# Fitting a nanobody to an ASCH domain

How does a binder grip a surface that is partly oily and partly charged? On this ASCH domain-containing protein from Actinotalea, the site combined nonpolar side chains and exposed backbone with acidic and basic groups. Covering nonpolar surface is generally favorable, but taking a polar group out of water is costly unless it finds a new partner.

The target sequence: MTSDARSRPVAPHDEATARRMWDEYVAAHPGLPAEEPVVDHFGDSAGLADELLDLVLHGPKRATAALVVEFVESGEPLPRLGSHWVACDGDGGPRAILRSTELRLEVVFERFAVVWPPEHADGTEHADGGASGSTS

The starting binder, a 118-residue nanobody: QVQLQESGGGLVQAGGSLRLSCAGSGRISDFDAVAWFRQAPGKEREFVSSILISSGTTVYRDSVKGRFTIARDNAANAVYLQMNSLKPEDTAVYYCAARDQRTDELYWGQGTQVTVSS

Folding the sequences together gives this model.
Amino acid sequence: MTSDARSRPVAPHDEATARRMWDEYVAAHPGLPAEEPVVDHFGDSAGLADELLDLVLHGPKRATAALVVEFVESGEPLPRLGSHWVACDGDGGPRAILRSTELRLEVVFERFAVVWPPEHADGTEHADGGASGSTS
Amino acid sequence: QVQLQESGGGLVQAGGSLRLSCAGSGRISDFDAVAWFRQAPGKEREFVSSILISSGTTVYRDSVKGRFTIARDNAANAVYLQMNSLKPEDTAVYYCAARDQRTDELYWGQGTQVTVSS
């Protein structure tokens, strides 16, 4: 069970679905940034991608290692606060849009908020911070 | 429980090389990134280099680019920092840090002294 998932690579990202998810988010938020999101996943295997994304969708995970590093390697300008990326599960399926809320280039560090879809968006039941009653 | 430990520090003459290693009680795959920082006496701690565990992508402070190399060694369950062409300005205590990708907690090692004499 677990060993099989750890050895399986993440499937190619479903770019068409990620684009549709992005378009829905933009349509719901007029005045959002003009920049296209990065489409990516957590971890280095399908099982880990699923697990980490589950912690984002249903748990407290709100930090990751630097998306900034990938911009530097590509030669594009460094991302700014408020940049977005589409997070995919281990099957390459887009599941959430994340927006950078803190970026520290020197420590290879990003914090983020979940902004889409609405049922997972931060600023709902999690806004209180101290009233965690959810179970999975 | 995560405990990080640096090794490989010491005294070296300018122009020399050292290889620092960062290993922990857990697996390197438990972290999203491993980074090296350094702190000289009376100075603030500064970033040196980092590696993203999943992609292998590396970042370097400008002053060490071309001289230092960070890499993951899965067989040794460690990350190393190869430091070449060392200068007296590189003298510092070097720390490794890693963040658990499930809990987002950041862990630090105890530090290892690197001294570069002219």

Residues are numbered sequentially along each chain, without an antibody numbering scheme. All structures and changes in binding were computed from modelled interfaces, and none was measured.

At the start, the binder's CDR1 loop met target A65, its CDR2 lay against target D44, A65 and V69, and its CDR3 formed backbone hydrogen bonds and salt bridges. Each design below carried one or two swaps in the template, meaning the best binder up to that point.

## S54M+R102W

The S54M+R102W variant was predicted to bind the target worse than the starting template. In CDR2, methionine touched target D44, as serine had. In CDR3, R102 had lain against target E51 and L55, forming a salt bridge with E51. Tryptophan also reached L48 and L52 but gave up that bridge. The extra nonpolar contact may not have repaid the lost charge pair, though M54 could share the blame. Neither swap was kept.

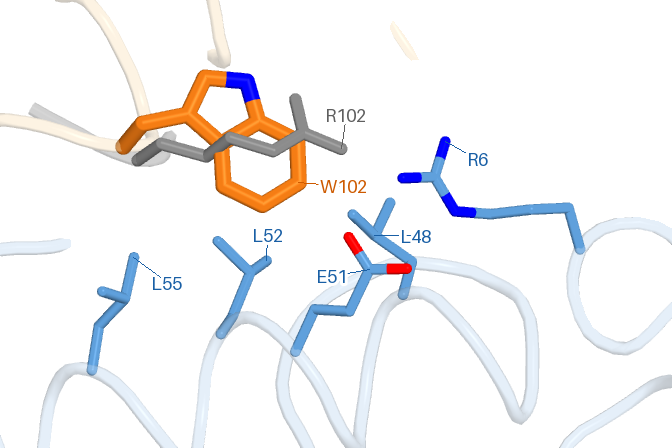
R102W near target L48, E51, L52 and L55, with the old side chain gray, the new one orange and target residues blue. These views use one predicted model apiece and draw its polar contacts as dashes; only those that persist from model to model count as bonds in the text.

## S54N+T57L

For S54N+T57L, the prediction was that binding went up. Within CDR2, N54 kept serine's contact with target D44 and added G43, while L57 met target L67 where threonine had met V69. A polar amide plausibly suited the acidic loop, and leucine its nonpolar neighbor, but their contributions could not be separated. This design became the template.

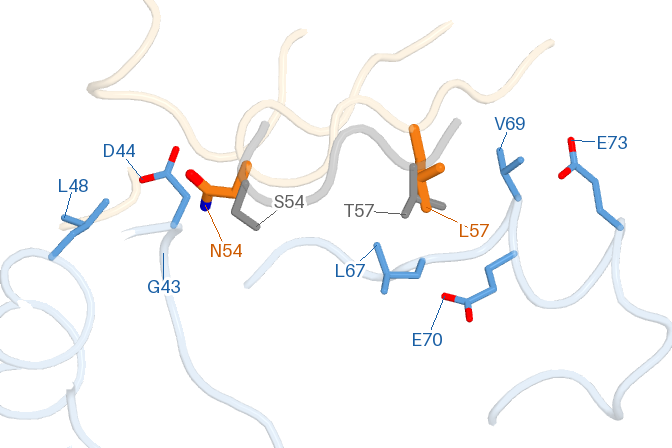
S54N and T57L near target G43, D44, L67 and V69.

## A33F+R99F

A33F+R99F strengthened predicted binding. In CDR1, A33 had only grazed target A65, whereas F33 covered A65, A66, L67 and V107. In CDR3, R99 had touched target F109 and hydrogen-bonded to the T64 backbone. F99 gave up that bond and lay across T64, A65 and F109.

The binder also shifted. Its A35, F47 and L106 gained contacts with target L67, V69 and F109, respectively, while its D32 left target A65 and its N54 left G43. The rings probably paid off by covering the small side chains of the target's strand. Both entered the template.

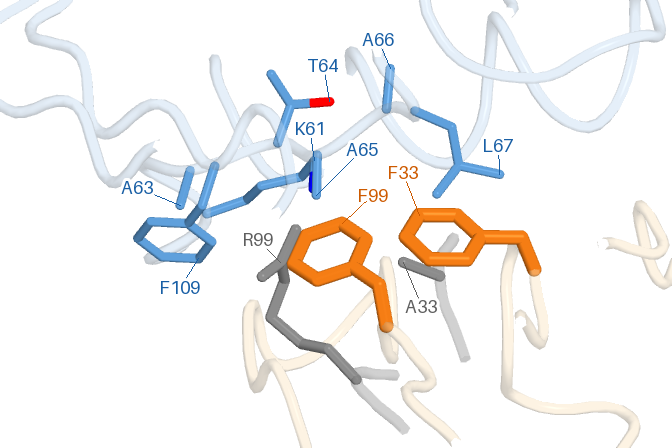
A33F and R99F near target T64, A65, A66, L67 and F109.

## D104E

The binder bearing D104E was predicted to hold the target far more weakly than the template. D104 in CDR3 had formed a salt bridge with target K61 and hydrogen bonds to the backbone of R62 and A63. Glutamate stayed nearby but kept only the R62 bond. Binder R102 and L106 also lost touch with target L55 and F109, respectively. Since the charge was unchanged, the extra methylene probably put the carboxylate out of register. The template kept D104.

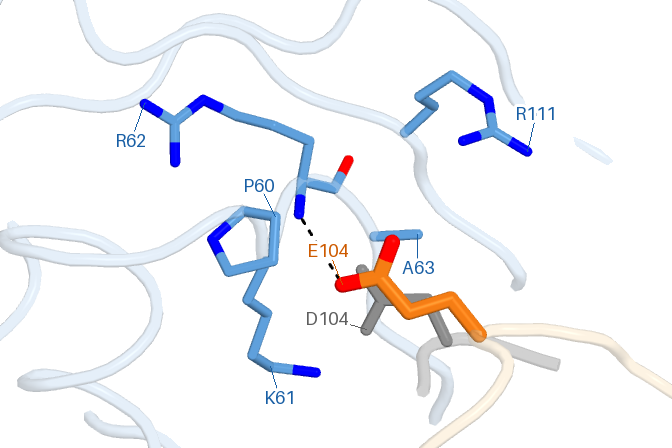
D104E near target K61, R62 and A63.

## F99L

The F99L variant was predicted to bind far worse. Phenylalanine had spanned target T64, A65 and F109, but leucine yielded no reliable binding arrangement from which to read contacts. Nonpolar character alone was apparently insufficient, perhaps because leucine lacks the ring's reach and flat face. F99 stayed.

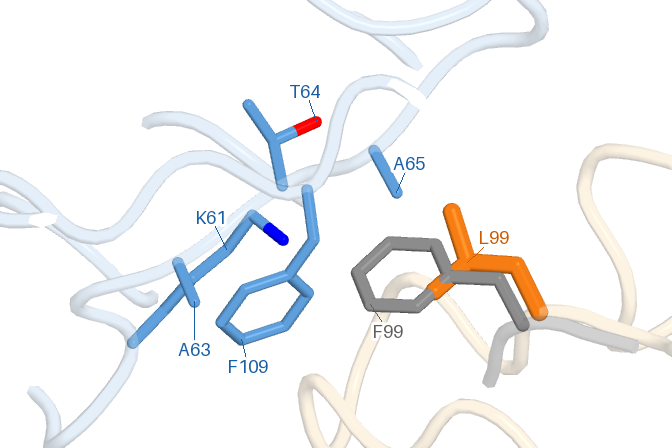
F99L near target T64, A65 and F109.

## S50L

For S50L, predicted binding was sharply down. S50 in CDR2 had only brushed target L67, and with leucine there the complex could not be modelled with confidence. A faint contact need not mean spare room, and the bulky, branched side chain may have crowded the interface. The swap was dropped.

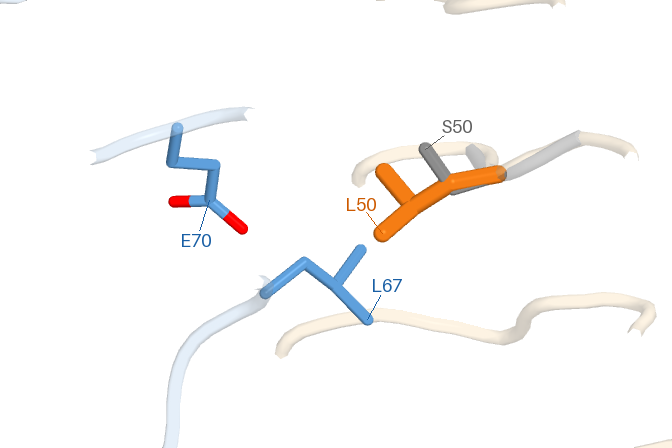
S50L near target L67 and E70, with the variant laid onto the earlier design's pose.

## S55L+F99L

S55L+F99L greatly weakened predicted binding. S55 in CDR2 had lain at the edge of target D44, and F99 against T64, A65 and F109, but the variant had no dependable placement. Because F99L alone had done similar damage, this said little about S55L. The template was unchanged.

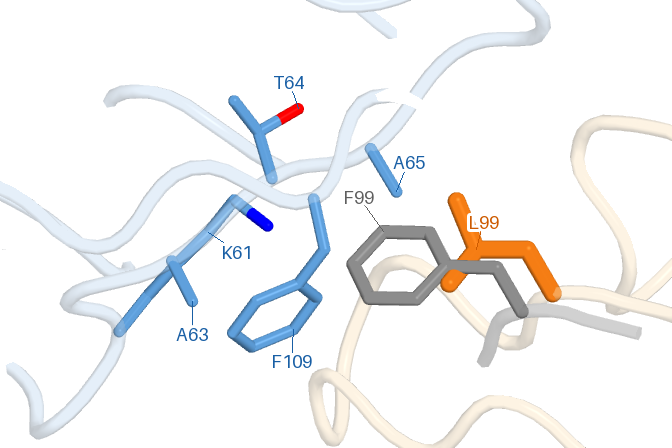
F99L near target T64, A65 and F109.

## F99V+D104W

With F99V+D104W, the binder was expected to stick far less well than the template, and no trustworthy complex emerged. Valine offered much less surface to target T64, A65 and F109, while tryptophan had no carboxylate for target K61 and the adjoining backbone. Either loss might have sufficed, and both swaps were discarded.

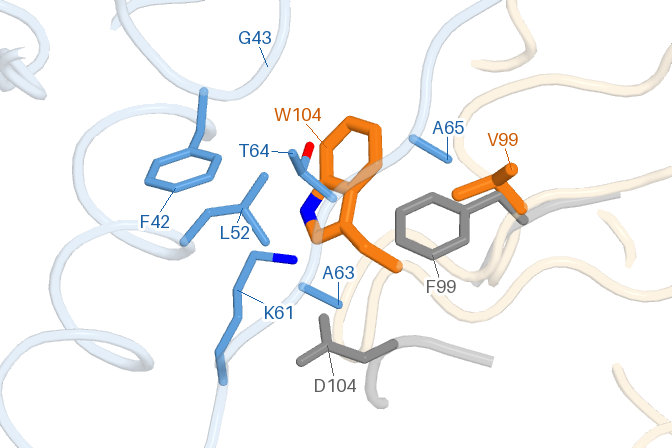
F99V and D104W near target K61, A63, T64 and A65, with the variant laid onto the earlier design's pose.

## F33S

The F33S variant came out as a far weaker binder in the prediction. The ring had covered target A65, A66, L67 and V107, whereas serine merely skimmed L67 and E70. This single swap showed that the template depended on F33, most likely for burying that nonpolar patch. F33 was retained.

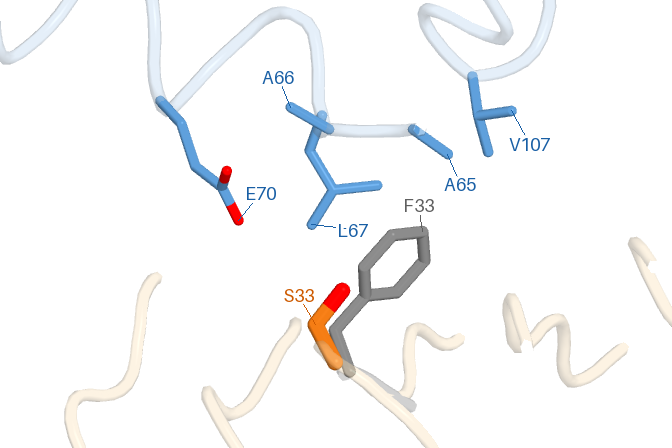
F33S near target A65, A66, L67, E70 and V107.

## F33K+R102S

For F33K+R102S, computed binding fell steeply. K33 hydrogen-bonded to the target's A65 backbone, touched L67 and formed a salt bridge with E70, but lacked the ring's contacts with A66 and V107. S102 lost arginine's bridge to target E51 and scarcely reached L55, and binder W108 left target E106. The new polar bonds apparently could not offset these combined losses, so the template stood.

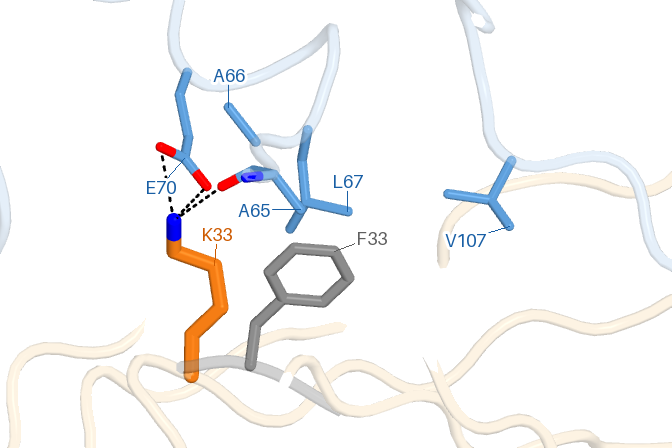
F33K near target A65, A66, L67, E70 and V107.

## D104L+L106M

D104L+L106M weakened predicted binding severely and left the binder's position uncertain. Leucine could not reproduce aspartate's bonds to target K61, R62 and A63, a likely source of the damage. The effect of replacing CDR3's L106, which had rested against target V107 and F109, could not be isolated. Neither swap was adopted.

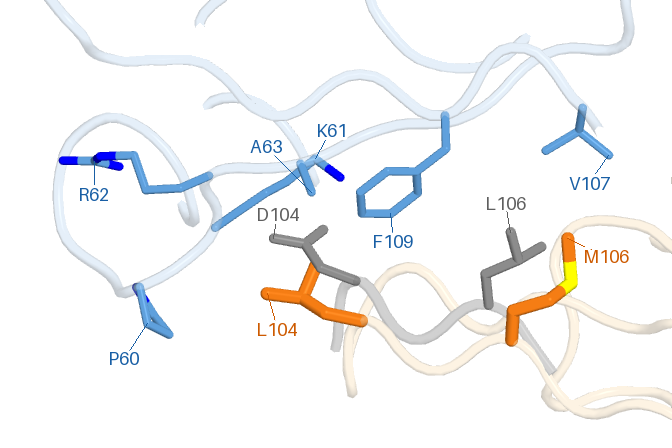
D104L and L106M near target K61, R62, A63, V107 and F109.

## F99Y+D104W

The binder carrying F99Y+D104W was predicted to attach far more poorly than the template, without a credible docked structure. Tyrosine preserved the ring that had faced target T64, A65 and F109, but tryptophan removed the carboxylate paired with target K61. That loss could explain the result, leaving open whether tyrosine alone would be tolerated. Both were set aside.

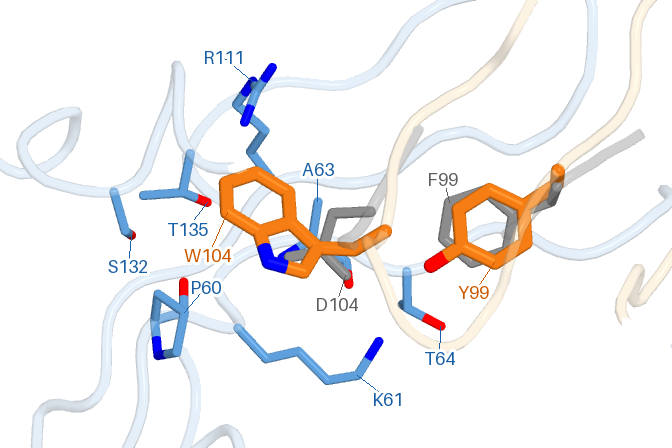
F99Y and D104W near target K61, A63 and T64.

## V59F

The V59F variant was predicted to bind the target better. Valine in CDR2 had touched only target V69, while phenylalanine extended along that helix to E70 and E73. Glutamates have nonpolar stems, and the ring probably covered these while leaving their charged tips in water. Elsewhere, binder R102 gained close contact with target E51, and binder W108 lost contact with target E106. This design became the template.

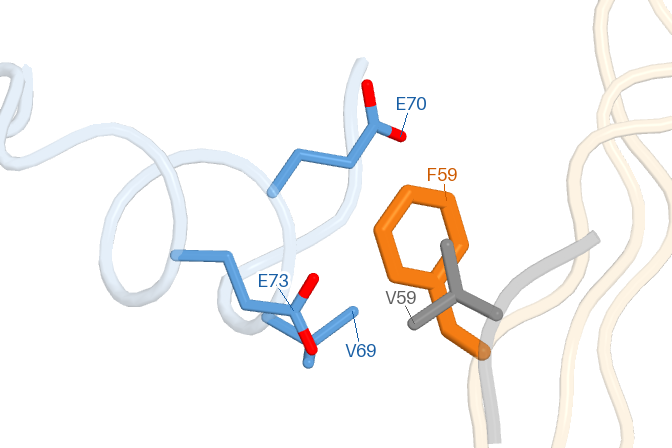
V59F near target V69, E70 and E73.

## S50N+R102N

For S50N+R102N, the predicted direction of binding was down. Where serine had grazed target L67 and V69, N50 pressed against L67 and hydrogen-bonded to E70. N102 kept arginine's contact with target L55 but lost E51 and its salt bridge.

Binder F47 and N54 picked up target L67 and L48, respectively, and binder S55 hydrogen-bonded to target D44, while binder L106 left target F109. The lost bridge may have outweighed the gains, although neither swap was tested alone. The template was kept.

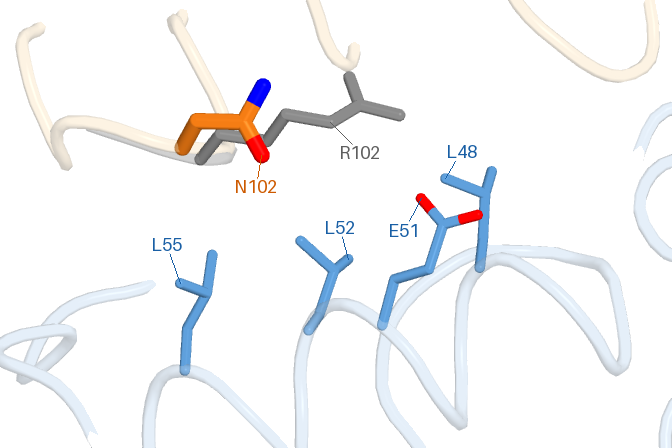
R102N near target L48, E51, L52 and L55.

## L52S+F99L

L52S+F99L cut predicted binding heavily. The binder's L52, in CDR2, had only brushed target E70, and serine made no consistent contact. L99 held target A65 but lost T64 and F109. Binder F47 gained target L67, but binder F33, N54 and D104 lost close contact with target A65, D44 and K61, respectively. The earlier F99L result suggested that losing the ring was explanation enough. Both swaps were rejected.

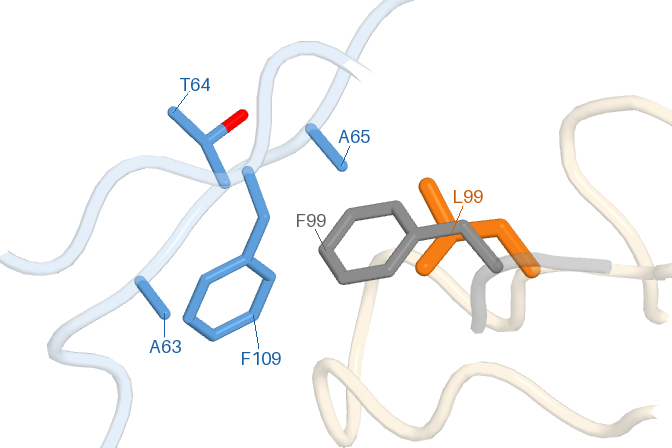
F99L near target T64, A65 and F109.

## S50A

The binder bearing S50A was predicted to stick about as well as the template. Alanine settled against target L67, which serine had only skimmed. Binder L52 and W108 gained target E70 and E106, respectively, while binder A35 and F37 lost target L67. Serine's hydroxyl seemed dispensable, but with no clear gain the template kept S50.

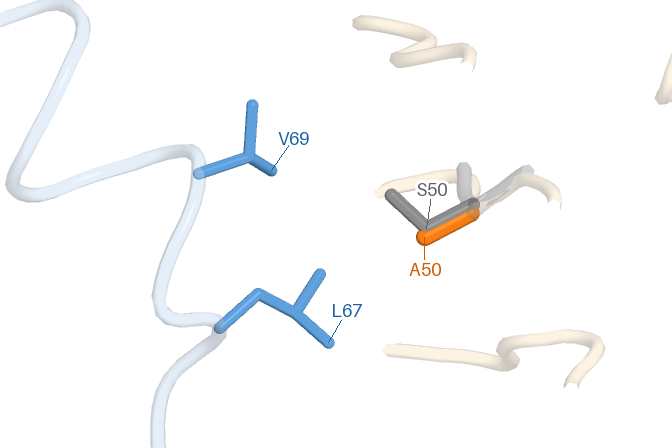
S50A near target L67 and V69.

## F99P+L106F

The F99P+L106F variant was predicted to bind far worse. P99 reached target A65 but not T64 or F109. F106 touched target A65 and V107, giving up leucine's contact with F109. The backbone of binder N54 and S55 gained hydrogen bonds to target D44, while binder F37 lost target L67. A ring at 106 apparently could not stand in for one at 99, and proline may also have constrained CDR3. Neither swap was carried forward.

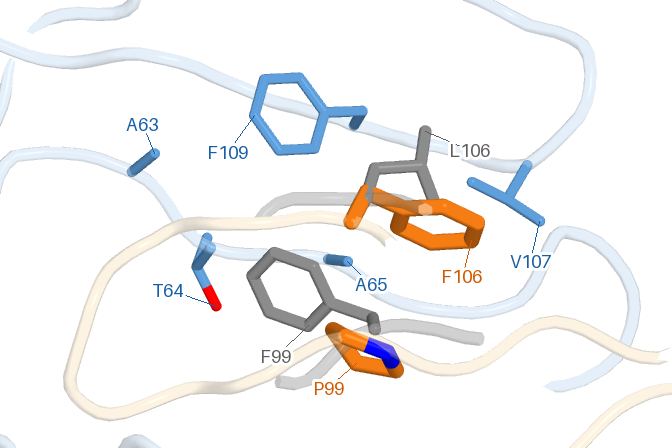
F99P and L106F near target T64, A65, V107 and F109.

## The overall best design

The best design carried A33F+S54N+T57L+V59F+R99F. It was predicted to bind far better than the starting nanobody, with a confidently modelled interface.

Its sequence: QVQLQESGGGLVQAGGSLRLSCAGSGRISDFDFVAWFRQAPGKEREFVSSILINSGLTFYRDSVKGRFTIARDNAANAVYLQMNSLKPEDTAVYYCAAFDQRTDELYWGQGTQVTVSS

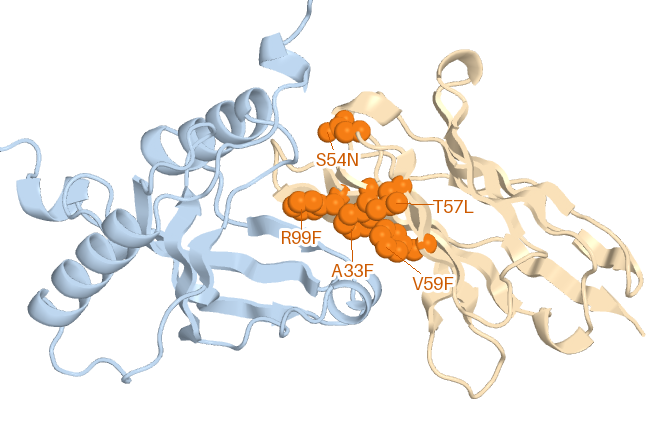
The whole final complex, with the target pale blue, the binder pale orange and side chains that differ from the start as orange spheres.

## What this target wants from a binder

The predictions favored broad nonpolar cover from phenylalanines: binder F33 over target A65, L67 and V107, F99 over T64, A65 and F109, and F59 along V69, E70 and E73. Binder A35, F37, F47, L106 and W108 extended that cover, and framework R45 formed a salt bridge with target E106.

Around this core, they favored precisely placed polar groups. Binder 104 called for aspartate, paired with target K61 and the backbone of R62 and A63. Arginine at binder 102 paired with target E51, and every design replacing it fared worse, though always alongside another swap. Binder N54 hydrogen-bonded to target D44, while its companion L57 had no clear contact in the final model. Binder 50 did best with a small residue, serine or alanine.

The predictions argued against shrinking the side chains at binder 33 or 99, lengthening or neutralizing D104, putting leucine at 50, and trading established contacts for new ones simply because the new ones were more numerous.